The target is the chemotaxis protein CheW from Pseudomonadota: MARKFNLRQFQTDLSRRMQEAALMPAQASRLGFQAAGANWLVSLEEIDEVMPLPEIVAAPGTARWFRGMTNIRGNLYAVTDLSDFLEGNPTQESVDSRLLLVHRKHGINAALIIQRSLGLRQIGQFEKLDGQARWACSGDSYRESGGTQWVEIDLVRLLADPAFLSVEAQ

The starting nanobody, numbered sequentially along its chain, is: QVQLVESGGGLVRPGGSLRLSCAASGSISGANALGWYRQAPGKQRELVARITRDGSTIYADSVKGRFTISRDNAKNAVYLQMNSLKPEDTAVYYCNAYFLTSIGSAYWGQGTQVTVSS

Predicted structure:
Amino acid sequence: MARKFNLRQFQTDLSRRMQEAALMPAQASRLGFQAAGANWLVSLEEIDEVMPLPEIVAAPGTARWFRGMTNIRGNLYAVTDLSDFLEGNPTQESVDSRLLLVHRKHGINAALIIQRSLGLRQIGQFEKLDGQARWACSGDSYRESGGTQWVEIDLVRLLADPAFLSVEAQ
Amino acid sequence: QVQLVESGGGLVRPGGSLRLSCAASGSISGANALGWYRQAPGKQRELVARITRDGSTIYADSVKGRFTISRDNAKNAVYLQMNSLKPEDTAVYYCNAYFLTSIGSAYWGQGTQVTVSS
């Protein structure tokens, strides 16, 4: 019973938690996720939802990191494998892998394959780290009290990156 | 295919204004986003401004309050009004149109030079 993932319950729980987090100070609440061998944080206002991987229709002539297109409730999304884009290492897809839908306000219906969701994080007690950005889309870095390190993703920078926008295979 | 042609660049004194125009050979009414990028010598191309289909705008922090992006679907054009120009705004400015397609999601113009110098 507990071994089988309850997709409906997970989506309902995540949606409720995101609504509850929106009632807290925005600077303290993030969604945690794993990609590119790192732990990431993203502000909830920057995403529409996180969902199980749907069917993705591959597009010929595109870079490997561009996984193709998917239709979600009538809206077409361009799907990027974030780990592959950032590091050249395709996500090893599993039952835990997710599609992160970037918020529609960005005007680019982009979706990111992530290794897994790590749930909601309250970063108010995290230690902000001094350091160099590892990726062009990196924001601030933090350390959790247990030693886990996190990096914020800046979706505006990611979606503005000419490399991200140019999906043609070279 | 869409071809984009920028115009309106030139030499201007600090504090001056320029209006960049981008004319498209194909329809841009279906574009999910339209934008202006710039590239200074020896630097990476960076976003300056973006306008979405629904009219939402995003600006680089360095240009907020000074630059305004707009679109005119009837004229098949996008514009960048640049006010209070500074020497650090000197760059080649590129028009960009993003379409949600299977191939060639983004189209770029050739660029127009903007030089801000006393």

All structures and binding changes here are a computer model's predictions, and none has been measured.

## Step 1: Arg50Glu and Tyr98Arg

In the nanobody, Arg50 of the CDR2 loop hydrogen-bonds to the backbone of CheW's Leu159, while Tyr98 of CDR3 rests against CheW's Ile108 and Leu165. What happens with Arg50Glu and Tyr98Arg together?

Predicted affinity decreases sharply, and the model finds no reliable way to seat the nanobody. Reversing one charge and putting another beside hydrophobic residues could each be costly, but this step cannot separate them. The starting design stays.

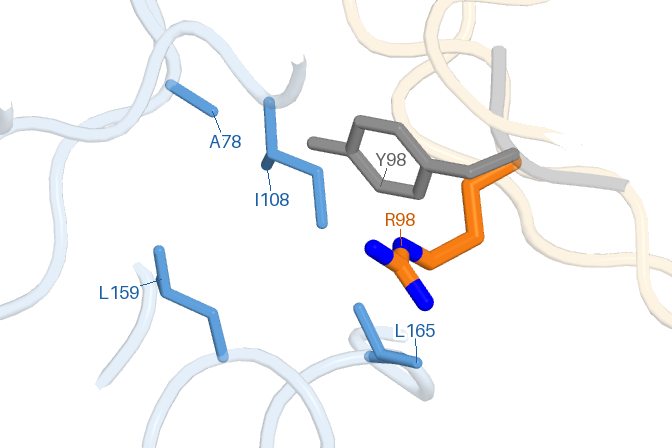
Tyr98Arg laid onto the earlier pose, with the old side chain in gray, the new one in orange, and CheW's Ala78, Ile108, Leu159 and Leu165 in blue. Here and below, any dashes link polar atoms that lie close in one sampled model; only those that persist from model to model count as bonds in the text.

## Step 2: Leu100Gln

Leu100 in CDR3 touches CheW's Met69, Leu76, Ala78 and Asn109. How does Leu100Gln, which brings in a polar amide, compare?

Computed binding goes up by a wide margin, making this the best design so far. Of the old partners, Gln100 keeps only Asn109, but it now hydrogen-bonds to that residue's backbone. Elsewhere, the nanobody's Ile58 meets CheW's Val156 and its Ile103 reaches CheW's Phe66 and Val167, while its Arg45 leaves CheW's Pro162. The gain probably reflects both the new bond and these adjustments.

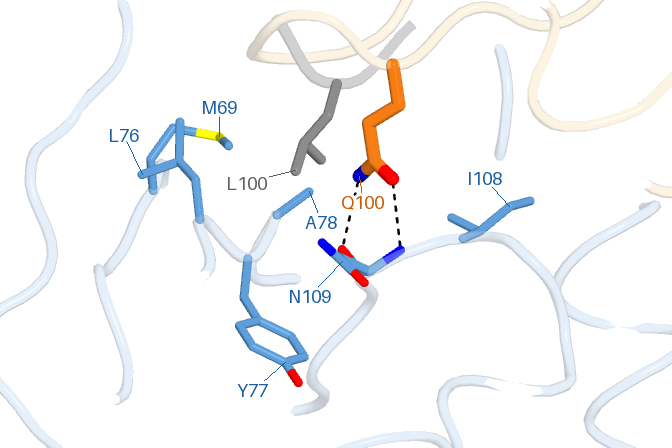
Leu100Gln among CheW's Met69, Leu76, Ala78 and Asn109.

## Step 3: Arg50Leu and Tyr98Thr

With Gln100 in place, the nanobody's Arg50 bonds to the backbone of CheW's Leu159 and touches the adjacent Ala160. Its Tyr98 still lies against CheW's Ile108 and Leu165. What do the smaller, uncharged side chains of Arg50Leu and Tyr98Thr do?

The pair is predicted to be very damaging and is dropped. No convincing complex emerges, so the new contacts are unknown. Leucine cannot supply arginine's hydrogen bond, and threonine covers much less surface than tyrosine, so either mutation could be responsible.

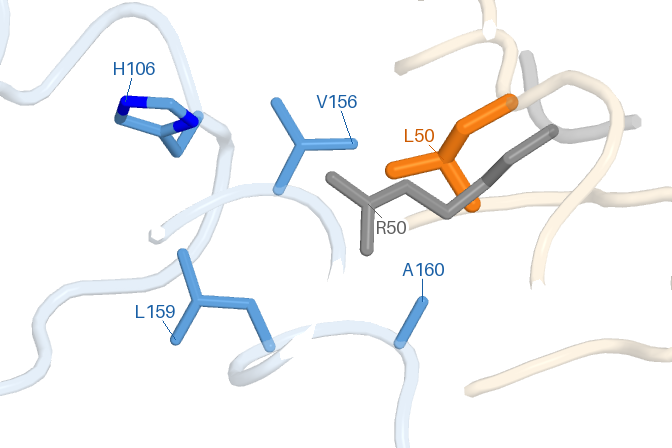
Arg50Leu with CheW's His106, Val156, Leu159 and Ala160.

## Step 4: Tyr98Val

Tyr98Val alone replaces the ring lying on CheW's Ile108 and Leu165 with a compact hydrophobic group. How does binding respond?

Predicted affinity decreases steeply, and the nanobody can no longer be placed with confidence. Losing the tyrosine is enough here, with no second mutation involved. Hydrophobic character alone seems insufficient, perhaps because valine lacks the ring's reach and broad face. Tyr98 stays.

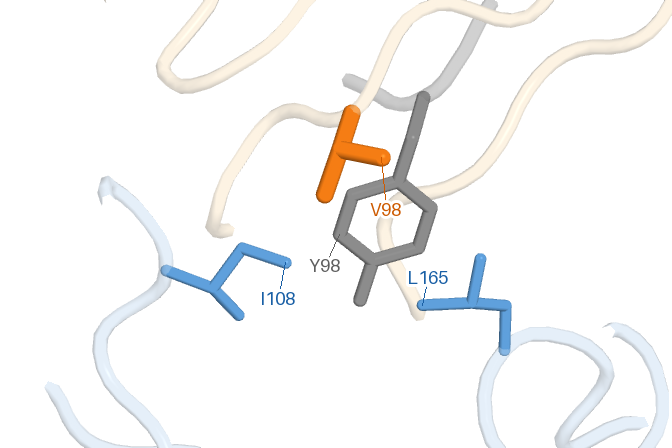
Tyr98Val beside CheW's Ile108 and Leu165.

## Step 5: Ala106Gly

Ala106 in CDR3 only grazes CheW's Leu165. What is the effect of removing its methyl group with Ala106Gly?

Computed binding goes down a long way, so alanine is retained. Gly106 still brushes the same leucine, but the nanobody's Ile103 loses its hold on CheW's Phe66 and Val167. Glycine allows the backbone more freedom, which may unsettle the loop several residues away.

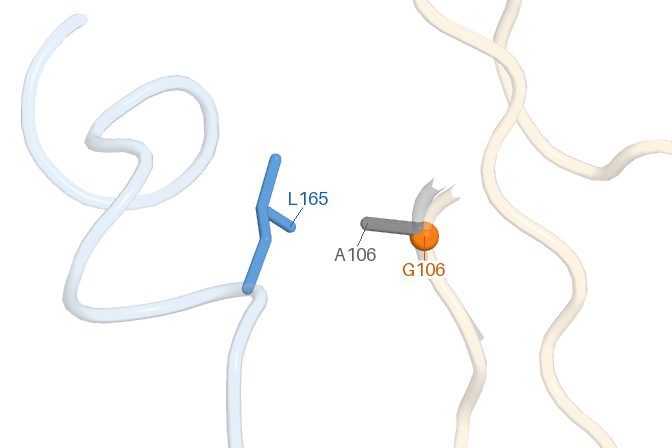
Ala106Gly next to CheW's Leu165.

## Step 6: Ala106Met

Ala106Met puts a long, flexible side chain where the nanobody's alanine skims CheW's Leu165. What does the extra length do?

Predicted affinity decreases, and the mutation is set aside. Met106 makes fuller contact with that leucine, so the contacts do not explain the loss. One possibility is that accommodating methionine costs more than the contact returns.

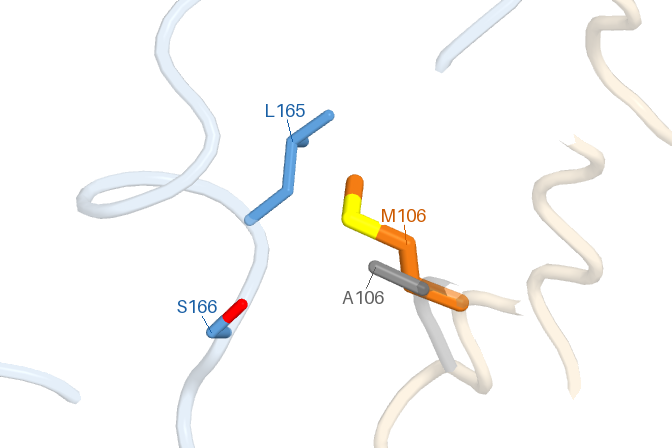
Ala106Met with CheW's Leu165 and Ser166.

## Step 7: Thr52Ser

Thr52 in CDR2 makes glancing contact with CheW's His106. What follows from Thr52Ser, which keeps the hydroxyl and drops the methyl?

The mutation is predicted to be damaging, and threonine remains. Ser52 lies near CheW's Lys105, His106 and Gly107 without settling firmly against any of them. Threonine's branched shape may help to fill this space or steady the loop.

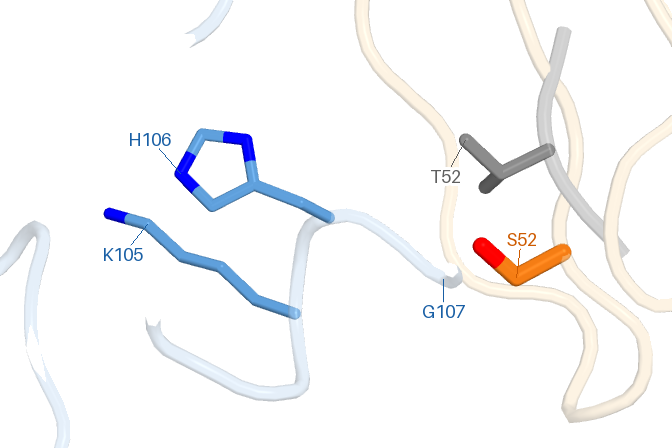
Thr52Ser alongside CheW's Lys105, His106 and Gly107.

## Step 8: Ala106Ile

The nanobody's Ala106 still has its light contact with CheW's Leu165. How does a stiff, branched replacement, Ala106Ile, fare?

Computed binding goes down, and the best design so far is unchanged. Like methionine, isoleucine presses against the leucine, which leaves the loss unexplained by contacts. With glycine also disfavored, alanine may offer a useful balance of backbone restraint and small size.

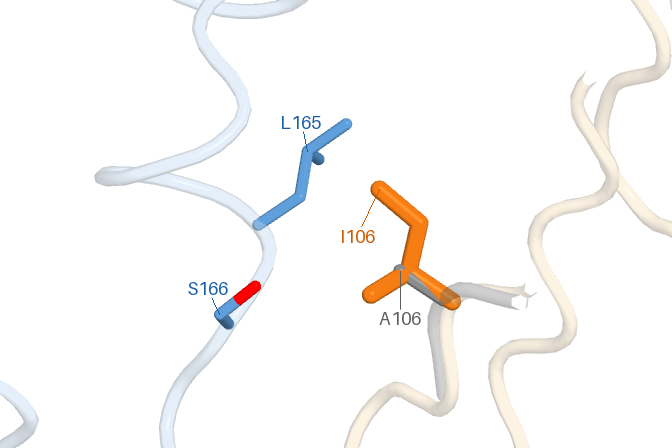
Ala106Ile near CheW's Leu165 and Ser166.

## Step 9: Tyr98Lys and Gln100Trp

In CDR3, Tyr98 covers CheW's Ile108 and Leu165, and Gln100 bonds to the backbone of CheW's Asn109. What if Tyr98Lys and Gln100Trp put a charge at the first position and a large aromatic group at the second?

Predicted affinity decreases greatly, with no dependable bound arrangement, and neither mutation is kept. Lysine probably suits the hydrophobic patch poorly, while tryptophan removes the bonding amide and may crowd its neighbors. Their separate effects are unknown.

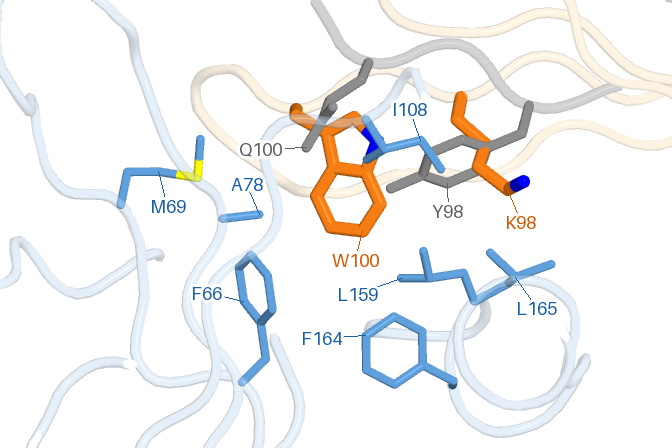
Gln100Trp and Tyr98Lys amid CheW's Phe66, Met69, Ala78, Ile108 and Leu165.

## Step 10: Ile58Asn

Ile58 in CDR2 makes a hydrophobic contact with CheW's Val156. What comes of Ile58Asn, a polar replacement of similar size?

It is predicted to be advantageous, and Asn58 joins Gln100 in the best design so far. Asparagine keeps the contact with the valine, while the nanobody's Arg50 moves its hydrogen bond from the backbone of CheW's Leu159 to that of His106. The benefit may therefore be indirect, coming from a better position for the arginine.

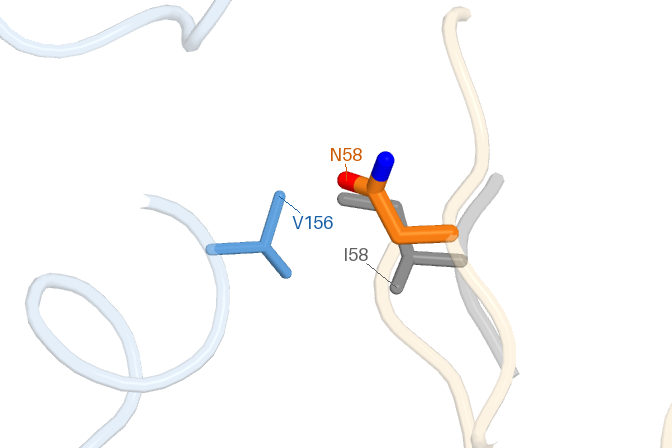
Ile58Asn beside CheW's Val156.

## Step 11: Ile103Thr

Ile103 in CDR3 now touches CheW's Ala59, Thr62, Phe66 and Val167. What happens when Ile103Thr makes it smaller and more polar?

Computed binding is essentially unchanged, so the mutation is predicted to be tolerated, though it is not carried forward. Of those CheW partners, Thr103 retains only Phe66. The others may contribute little, or threonine may offset their loss by being more comfortable in water.

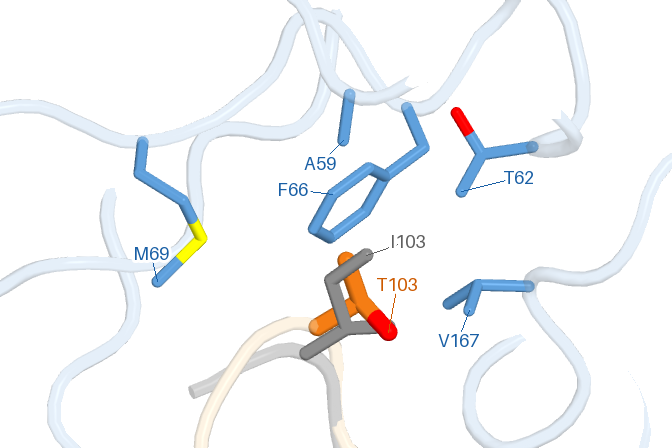
Ile103Thr with CheW's Ala59, Thr62, Phe66 and Val167.

## Step 12: Gly104Leu

Gly104 in CDR3 just reaches CheW's Val167. What does Gly104Leu do by adding a hydrophobic side chain there?

Predicted affinity decreases markedly, and glycine stays. Leu104 nestles against CheW's Phe66, Met69, Ala78 and Val167, and the nanobody's Ala106 sits more firmly on CheW's Leu165. However, its Ile103 loses CheW's Phe66 and Val167, and its Arg50 loses the bond to the backbone of CheW's His106. Leucine appears to win its contacts by disturbing the rest of the interface.

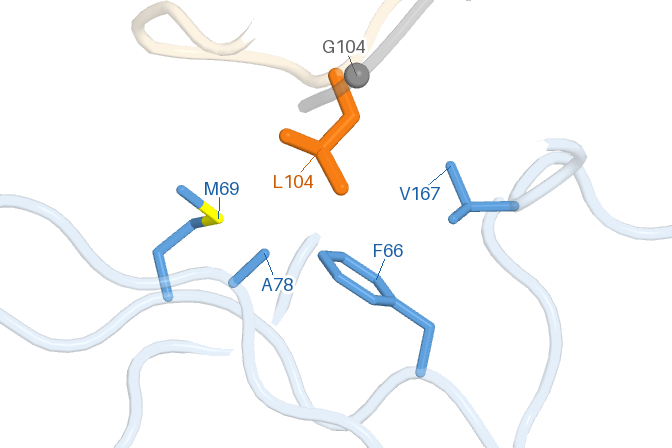
Gly104Leu among CheW's Phe66, Met69, Ala78 and Val167.

## Step 13: Gly104Glu

Gly104Glu gives the same nanobody position, at the edge of CheW's Val167, a negative charge. How does that compare with glycine?

Computed binding goes down heavily, and the model cannot settle on a complex, so the mutation is discarded. A charge near hydrophobic residues may be costly. Since leucine also fares badly, the shared reason could be that the loop needs glycine's small size or unusual backbone angles.

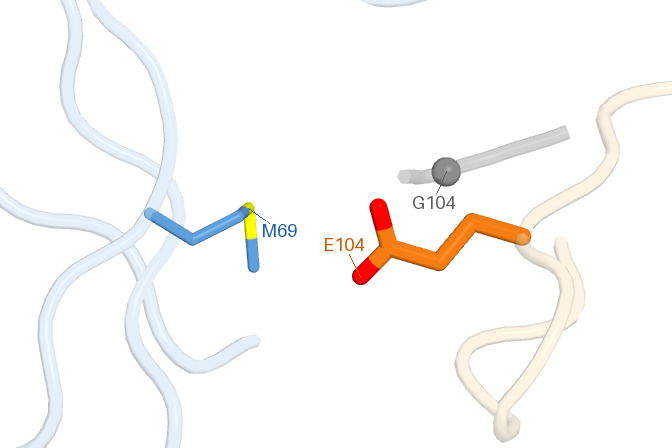
Gly104Glu laid onto the earlier pose, with CheW's Met69.

## Step 14: Ala33Ile and Thr52Val

Ala33 in CDR1 has no consistent contact with CheW, while Thr52 in CDR2 now rests on CheW's Gly107. What happens when Ala33Ile and Thr52Val make both positions more hydrophobic?

Predicted affinity increases, and both mutations enter the best design so far. Ile33 and its neighbor Asn32 now touch CheW's Ile108, and Val52 leans on CheW's His106. The nanobody's Arg50 shifts its hydrogen bond from that histidine's backbone to its side chain and also meets CheW's Val156. Better coverage of this stretch of CheW is a plausible cause, although neither mutation can be credited alone.

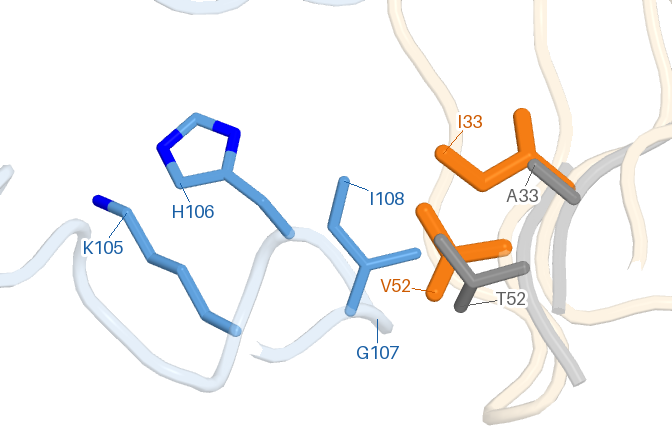
Thr52Val and Ala33Ile along CheW's Lys105, His106, Gly107 and Ile108.

## Step 15: Val52Ser and Tyr98Ser

The nanobody's Val52 contacts CheW's His106, and its Tyr98 contacts CheW's Ile108 and Leu165. How do the small polar side chains of Val52Ser and Tyr98Ser perform?

Together they are predicted to be severely damaging, leaving no trustworthy placement on CheW, and both are dropped. Lost packing is the likely reason. That fits the earlier single mutations at these positions, though the share of each is unresolved here.

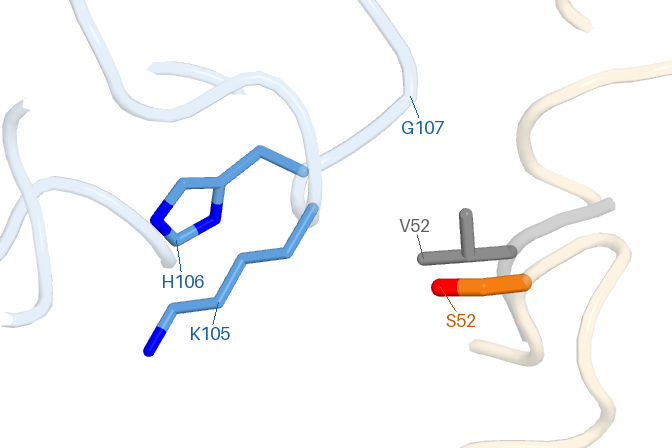
Val52Ser near CheW's Lys105, His106 and Gly107.

## The resulting design

The best design overall comes from step 14 and carries Ala33Ile, Thr52Val, Ile58Asn and Leu100Gln. Its predicted affinity is far above that of the starting nanobody, and its interface is modelled with confidence.

Its sequence is: QVQLVESGGGLVRPGGSLRLSCAASGSISGANILGWYRQAPGKQRELVARIVRDGSTNYADSVKGRFTISRDNAKNAVYLQMNSLKPEDTAVYYCNAYFQTSIGSAYWGQGTQVTVSS

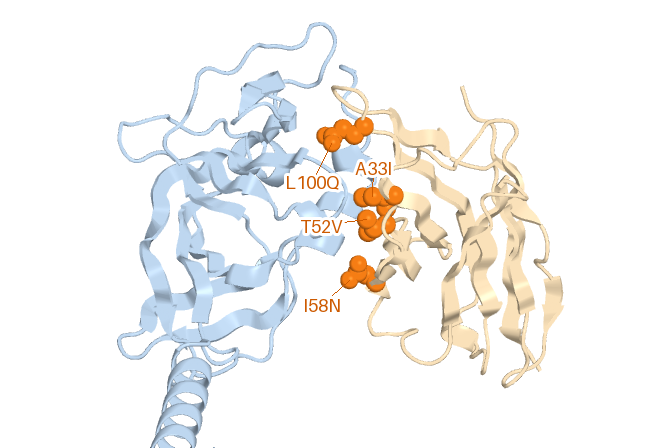
The whole final complex, with CheW in pale blue, the nanobody in pale orange, and the side chains that differ from the start as orange spheres.

## What CheW wants from a binder

In CDR3, the predictions favor a broad aromatic side chain at position 98, where tyrosine lies across CheW's Ile108 and Leu165. Every variant lacking it does far worse. They also favor an amide at 100, where glutamine bonds to the backbone of CheW's Asn109. Position 103, against CheW's Phe66, is more forgiving and accepts isoleucine or threonine.

In the other loops, the favored design pairs branched hydrophobic residues at 33 and 52, against CheW's Ile108 and His106 respectively, and has asparagine at 58 beside CheW's Val156. Its Arg50 hydrogen-bonds to CheW's His106, though that arginine is never tested alone, and its Asn32 bonds to the backbone of CheW's Gly107. The framework residues Tyr37, Arg45, Leu47 and Trp108, unchanged throughout, gather around CheW's Ala160 and Pro162.

The predictions argue against small or charged replacements for the nanobody's Tyr98, serine at 52, and bulk or charge at 104, where glycine is preferred. At nanobody position 106 they favor alanine over both glycine and larger hydrophobic residues. At these small CDR3 positions, preserving the loop's fit appears to matter more than adding contact with CheW.